Q: The target is a response regulatory domain-containing protein.

Target sequence: MRVLIVEDSDSIVRMIQALMSARGFEVRSAPSGARGLEEAFAWKPHVILLDINLPGSYDGIQVCEKIRADKDIKDTPVIIISAMNDDEVKRRAHEAGATAYYEKPFSPLALLKEIESLQRRSGQW

Starting minibinder: HSNRRYSAAEIEEQRREISRLIEEEEAEYKKAKASGSSKAYDRFYTRQARELEGYQAKLREMEEEPQ

In silico complex, binder last:
Amino acid sequence: MRVLIVEDSDSIVRMIQALMSARGFEVRSAPSGARGLEEAFAWKPHVILLDINLPGSYDGIQVCEKIRADKDIKDTPVIIISAMNDDEVKRRAHEAGATAYYEKPFSPLALLKEIESLQRRSGQW
Amino acid sequence: HSNRRYSAAEIEEQRREISRLIEEEEAEYKKAKASGSSKAYDRFYTRQARELEGYQAKLREMEEEPQ
């Protein structure tokens, strides 16, 4: 199971990498929206963890929209992670096609359970 | 590389320890969240990552066979 992390925070990336690797997932990270899209298209991860606040040309909502527009990866689960506690941002994330939305600070246990749940549904189909 | 071979039961116990750590750290996450401090969040994530990295390195060593 391949997990892509699109996030520029070193502590969050390190924690997610350690958490997912400990459960046997293959993990890659990208520090920006543009790099995240390149990796998503090339590596075709099974799940994408995506921060909204990203440096460069694309924020995370725009990255999610680009993923949903691509014929090869449009159905890939996208879990958005955000420091913003704003109903407008949550609404935009849903409209962009996000699978789930987690506010920072998020529970590592809750995130792990979400990804393991996605893996079970994927492996059955 | 370790010259010791580990039983399936020992490897499974290491996996259970990783799962227990993740569950036990939920209480520390809740404390960090309740504090409202971004430094507390950063310290929690960094500490949890370091601990998990240690357990994972041990698990990988236990699962590798001698070359």

A: All structures and outcomes here are computed predictions, with no experimental confirmation.

Q: Binder Tyr29 lies against the target's Pro105 to Pro108, hydrogen-bonding to the backbone of Pro105 and Ser107. Binder Tyr45 touches target Ser11, Ile12, Met15 and Pro108 and bonds to the Phe106 backbone. Suppose Y29Q and Y45F are introduced together. What happens to binding?

A: It probably weakens greatly, so the start remains the running best. The mutant has no reliable predicted placement on the target. Losing the ring at 29 or the hydroxyl at 45 could be responsible, but the pair cannot separate them.

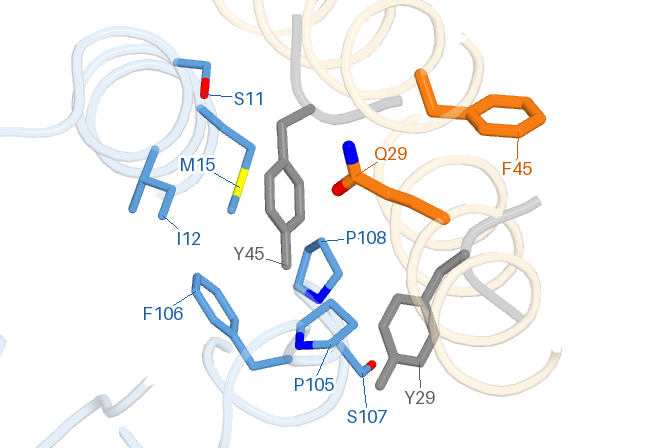
Y29Q and Y45F are overlaid on the earlier pose near target Met15 and Pro105 to Pro108, with old side chains gray, new ones orange and target residues blue. Each close-up shows one of several predicted models, with close polar atoms joined by dashes; the text counts only contacts that most of the models share.

Q: Binder Glu26, in the first helix, hydrogen-bonds to target Ser107 and touches Leu109. Verdict on E26K?

A: Strongly detrimental in the prediction, and it is dropped. No dependable binding arrangement emerges. Lysine reverses the charge and cannot accept a hydrogen bond from the serine, which may explain the loss.

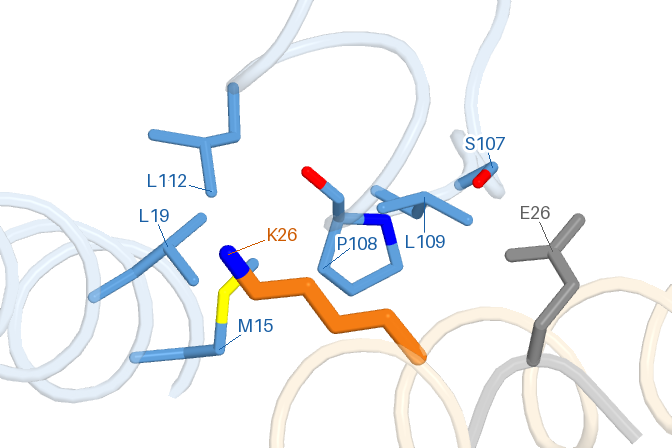
E26K is overlaid on the earlier pose near target Ser107, Pro108 and Leu109.

Q: Binder Gln56, in the second helix, touches target Ser21 and Ala22 and bonds to the Ser21 backbone. What verdict would you give Q56N?

A: Favourable; predicted binding goes up, and this becomes the running best. Asn56 keeps the contact with target Ala22 but bonds to the backbone of Ala18 instead. The shorter amide seems to fit this stretch of helix better.

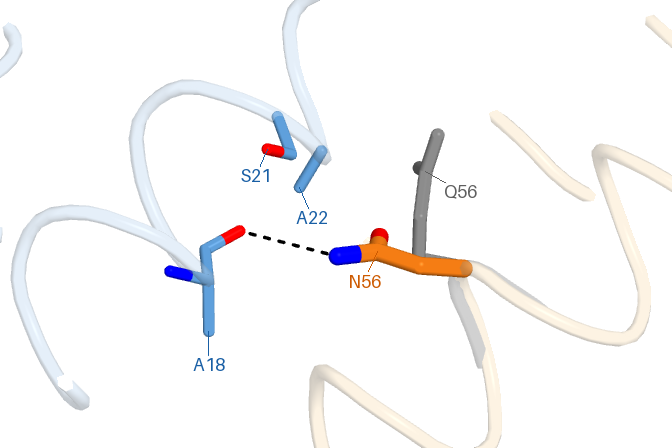
Q56N is shown with target Ala18, Ser21 and Ala22.

Q: With binder Asn56 now meeting target Ala18 and Ala22, does N56F leave binding intact?

A: No, it is predicted to impair binding severely, so Asn56 stays. The mutant cannot be placed with confidence. A phenyl ring offers no hydrogen bond to the backbone and is probably too bulky so near the target helix.

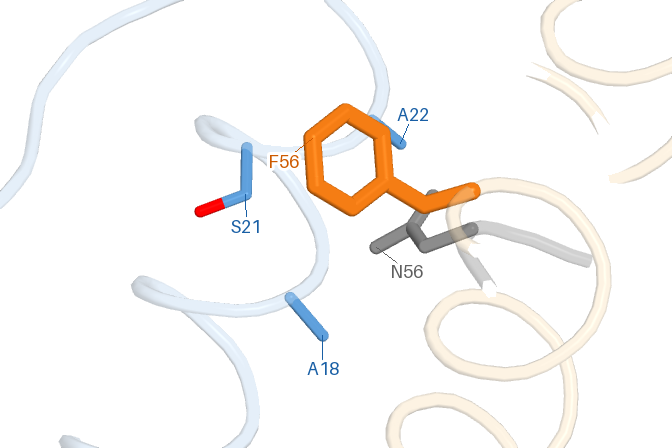
N56F is shown with target Ala18, Ser21 and Ala22.

Q: Binder Leu21, in the first helix, makes no consistent contact with the target. Is binding worse or better with L21F?

A: Better, as modelled, and the replacement is carried forward. Phe21 has no lasting target contact either, so the contacts do not explain the gain. An effect on the binder's own packing is one possibility.

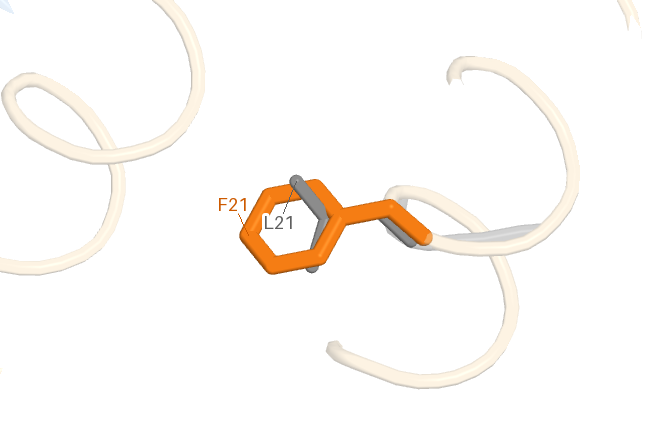
L21F is shown with no target residue close enough to draw.

Q: Binder Ala49, in the second helix, sits against target Arg14 and Met15. How does A49Y compare with the running best?

A: It probably underperforms, and Ala49 stays. Tyr49 touches the same residues, but binder Asp42 loses its hydrogen bond to target Ser11, and binder Glu53 stops resting against target Arg14. The large ring may push the helix away, outweighing any relief as binder Arg50 parts from the similarly charged target Arg14.

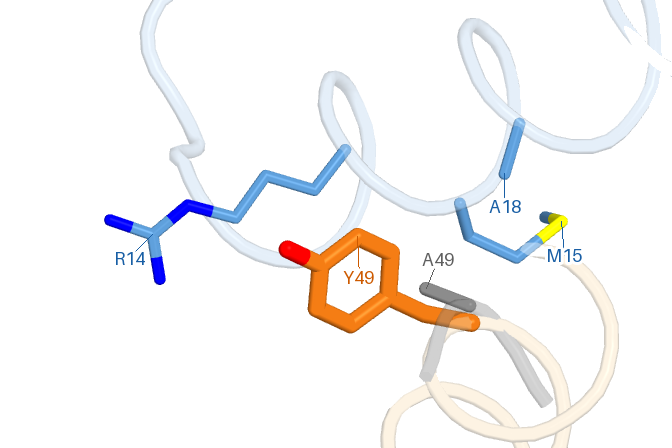
A49Y is shown with target Arg14, Met15 and Ala18.

Q: Binder Phe44, in the second helix, rests on target Pro108. Suppose F44W is introduced. What happens to binding?

A: It likely weakens a great deal, so Phe44 is kept. Trp44 still reaches target Pro108, but binder Tyr45 and Gln48 lose their contact with that proline. The larger indole appears to crowd out its neighbours.

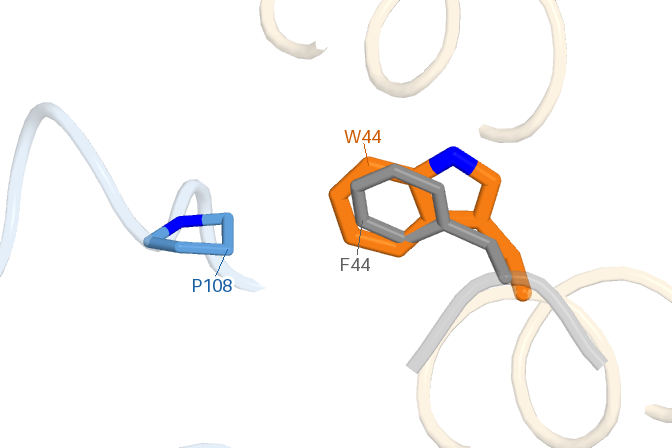
F44W is shown with target Pro108.

Q: Back at binder Glu26, which bonds to target Ser107 and touches Leu109, what is the verdict on E26D?

A: Neutral in the prediction, and the running best keeps Glu26. Asp26 preserves both interactions. Taken with the lysine mutant, this suggests that the carboxylate matters more than the length of the side chain.

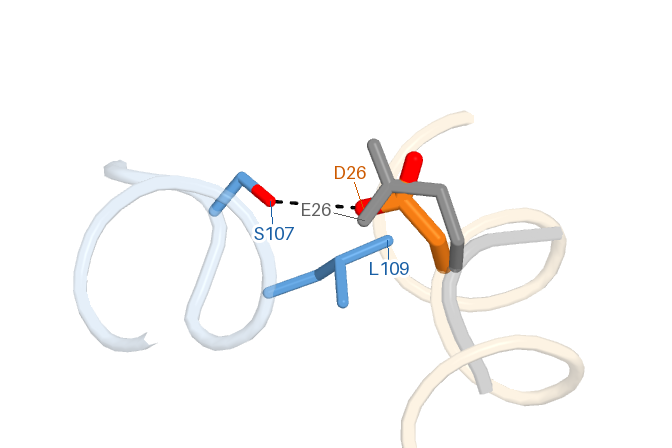
E26D is shown with target Ser107 and Leu109.

Q: Binder Ile18, in the first helix, only grazes target Ala22. What verdict would you give I18V?

A: Neutral; predicted binding is flat, and Ile18 stays. Valine brushes the same alanine, while binder Arg50 is no longer close to target Arg14. So marginal a contact probably has little to lose from a smaller side chain.

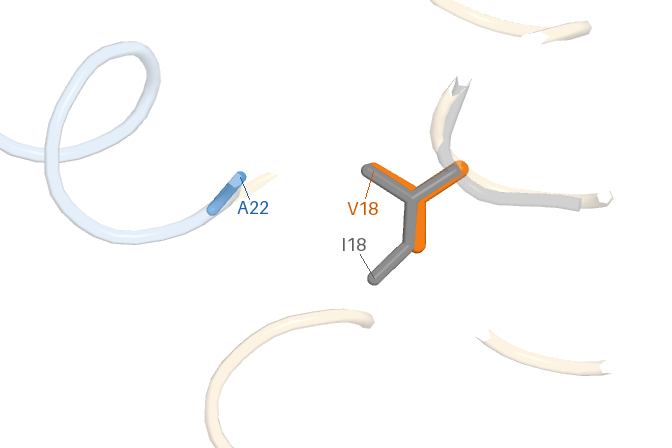
I18V is shown with target Ala22.

Q: Binder Ile22, a turn further along, nestles against target Leu19, Leu109 and Leu112. Does I22Y leave binding intact?

A: No, modelled binding falls sharply, and Ile22 remains. Tyr22 touches target Leu19 and Leu112 and bonds to the Leu19 backbone, but loses Leu109. Binder Tyr45 gains contact with target Ser11. The leucine patch seems to prefer a compact aliphatic group, and the added hydrogen bond apparently cannot make up for a poorer fit.

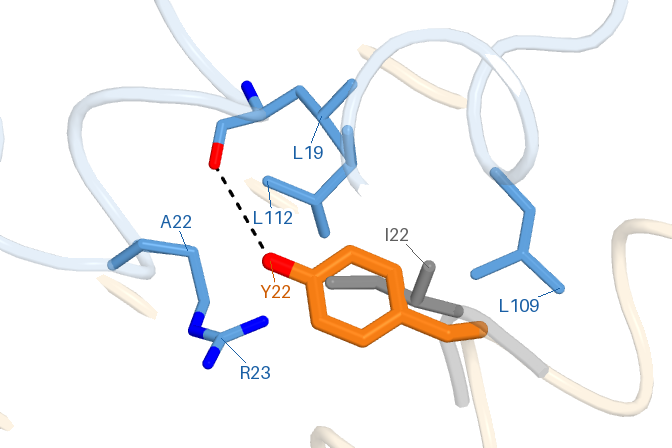
I22Y is shown with target Leu19, Leu109 and Leu112.

Q: Binder Gln48, in the second helix, touches target Pro108. Is binding worse or better with Q48F?

A: Better, by prediction, giving a new running best. Phe48 keeps target Pro108 and also reaches Met15 and Leu19. Binder Leu52 gains target Ala22, and binder Arg50 no longer sits near target Arg14. A hydrophobic ring probably covers this nonpolar surface better than a polar amide does.

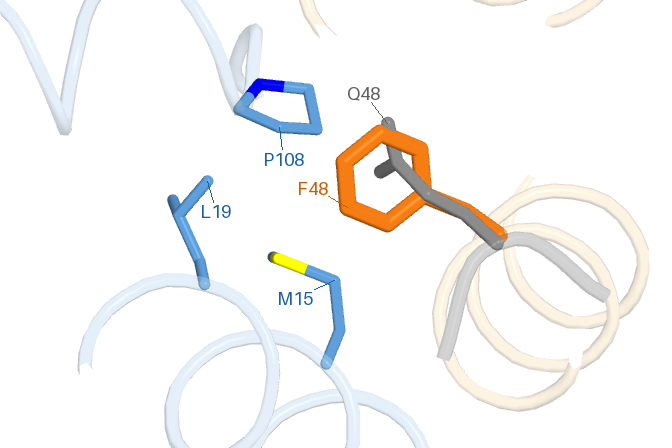
Q48F is shown with target Met15, Leu19 and Pro108.

Q: Binder Tyr29, in the first helix, now spans target Pro105 to Pro108 and bonds to the Pro105 backbone. Evaluate Y29N against the running best.

A: It probably matches it, and Tyr29 is retained. Asn29 touches only target Ser107, so the contacts do not explain why so little changes. This hints that Y45F mattered in the earlier pair, though it is never tested alone and asparagine is not glutamine.

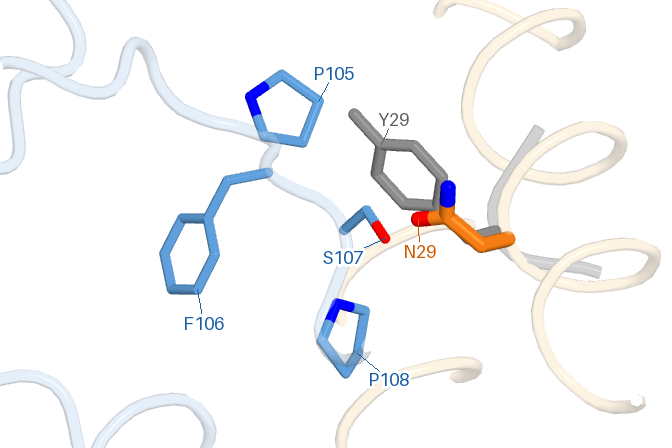
Y29N is shown with target Pro105, Phe106, Ser107 and Pro108.

Q: Binder Tyr41, in the second helix, leans on target Pro105, while binder Glu65, in a loop, has no regular target contact. Suppose Y41I and E65N are introduced together. What happens to binding?

A: It likely improves, and both join the running best. Ile41 still meets target Pro105, Asn65 makes no consistent contact, and binder Tyr29 gains a hydrogen bond to the backbone of target Phe106. The binder may settle better against that loop, but neither replacement can take the credit alone.

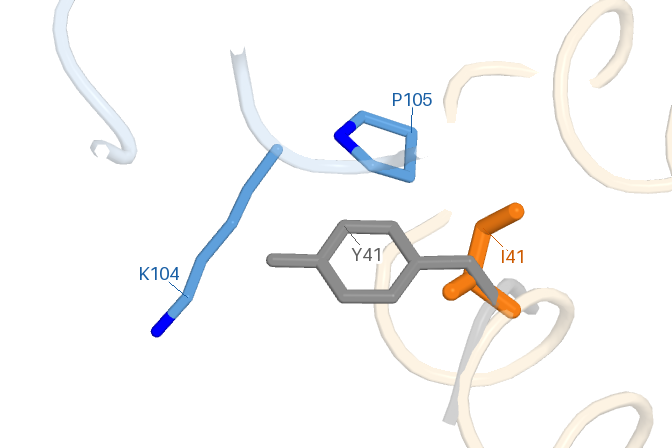
Y41I is shown with target Lys104 and Pro105.

Q: Binder Ala49 touches target Arg14 and Met15, and nearby binder Leu52 touches target Ala18, Leu19 and Ala22. Verdict on A49Y with L52W?

A: Highly detrimental, as computed, and neither is kept. The mutant's position on the target becomes uncertain. Two large rings probably overfill the space between the helices. A49Y is already unfavourable alone in an earlier design, and the share due to L52W is not isolated.

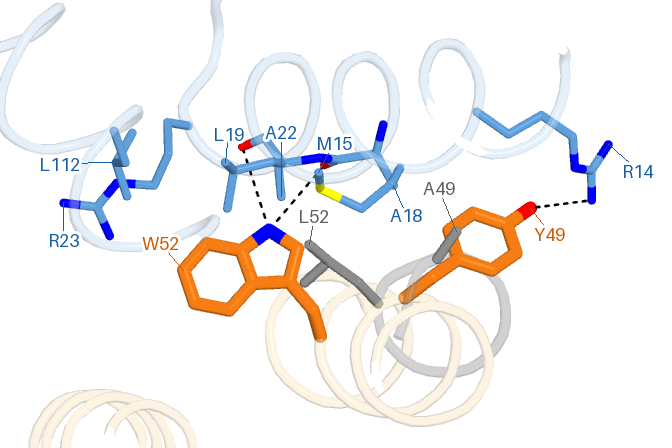
A49Y and L52W are shown with target Arg14, Met15, Ala18, Leu19 and Ala22.

Q: Binder Phe44 still rests on target Pro108. What verdict would you give F44Y?

A: Neutral; expected binding is level, so Phe44 stays. Tyr44 keeps the proline contact. The site seems to accommodate a six-membered ring with or without a hydroxyl, whereas tryptophan's fused rings appear too wide.

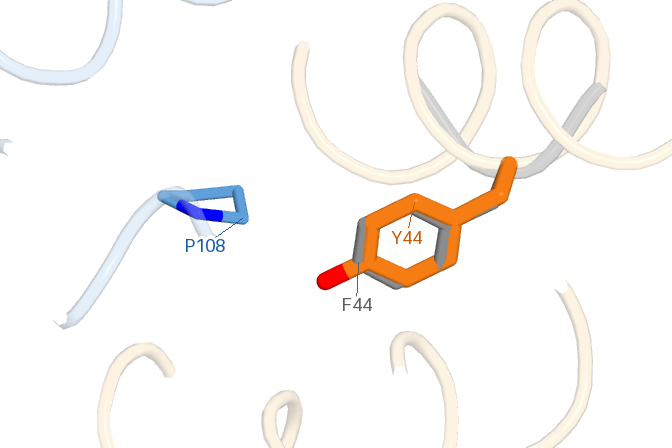
F44Y is shown with target Pro108.

Q: Binder Ile41 lies against target Pro105. Does I41M leave binding intact?

A: Yes, essentially untouched in the prediction, and Ile41 remains. Met41 keeps that contact, although binder Tyr29 loses its bond to the backbone of target Phe106. Either nonpolar side chain seems adequate, and that bond probably contributes little.

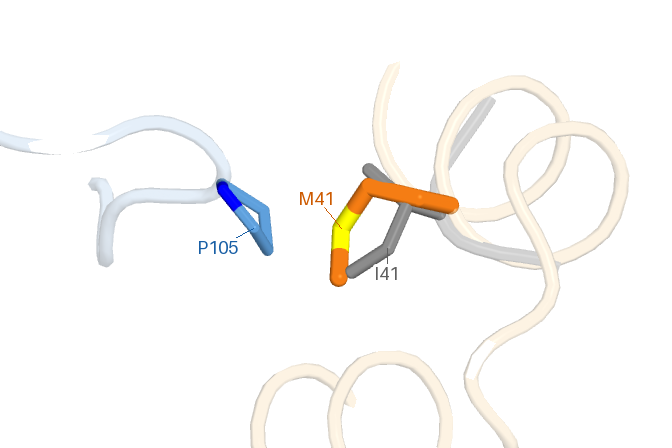
I41M is shown with target Pro105.

Q: Which design comes out best overall?

A: The one carrying L21F, Y41I, Q48F, Q56N and E65N. It is predicted to bind far better than the start, with a confidently modelled interface.

Its sequence: HSNRRYSAAEIEEQRREISRFIEEEEAEYKKAKASGSSKAIDRFYTRFARELEGYNAKLREMEENPQ

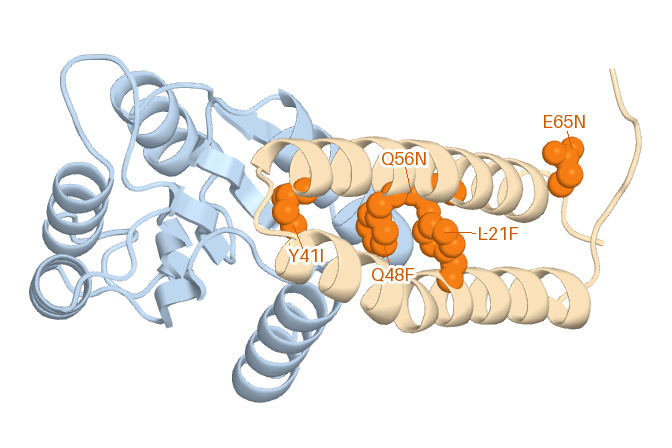
The final complex shows the target in pale blue and the binder in pale orange, with side chains that differ from the start as orange spheres.

Q: What does this target want from a binder?

A: The predictions favour well-fitted nonpolar cover for target Met15, Leu19, Pro108, Leu109 and Leu112. On the binder, that means a compact aliphatic residue at 22, phenylalanine or tyrosine at 44, and phenylalanine at 48. Binder Tyr45, small Ala49 and Leu52 complete this surface, though 45 and 52 are changed only in pairs.

Around it, they favour a carboxylate at binder position 26 for target Ser107, and a short amide at 56 for the backbone of target Ala18. The final model also has hydrogen bonds from binder Ser19 and Asp42 to target Arg23 and Ser11, respectively, and a salt bridge from binder Glu53 to target Arg14, none tested directly. Binder positions 18, 29 and 41 tolerate some variation, and Phe21 helps without steady contact.

The things to avoid on the binder, by these predictions, are lysine at 26 and oversized rings where the fit appears close: tyrosine at 22 or 49, tryptophan at 44 and phenylalanine at 56. The pairs Y29Q with Y45F and A49Y with L52W are also strongly disfavoured.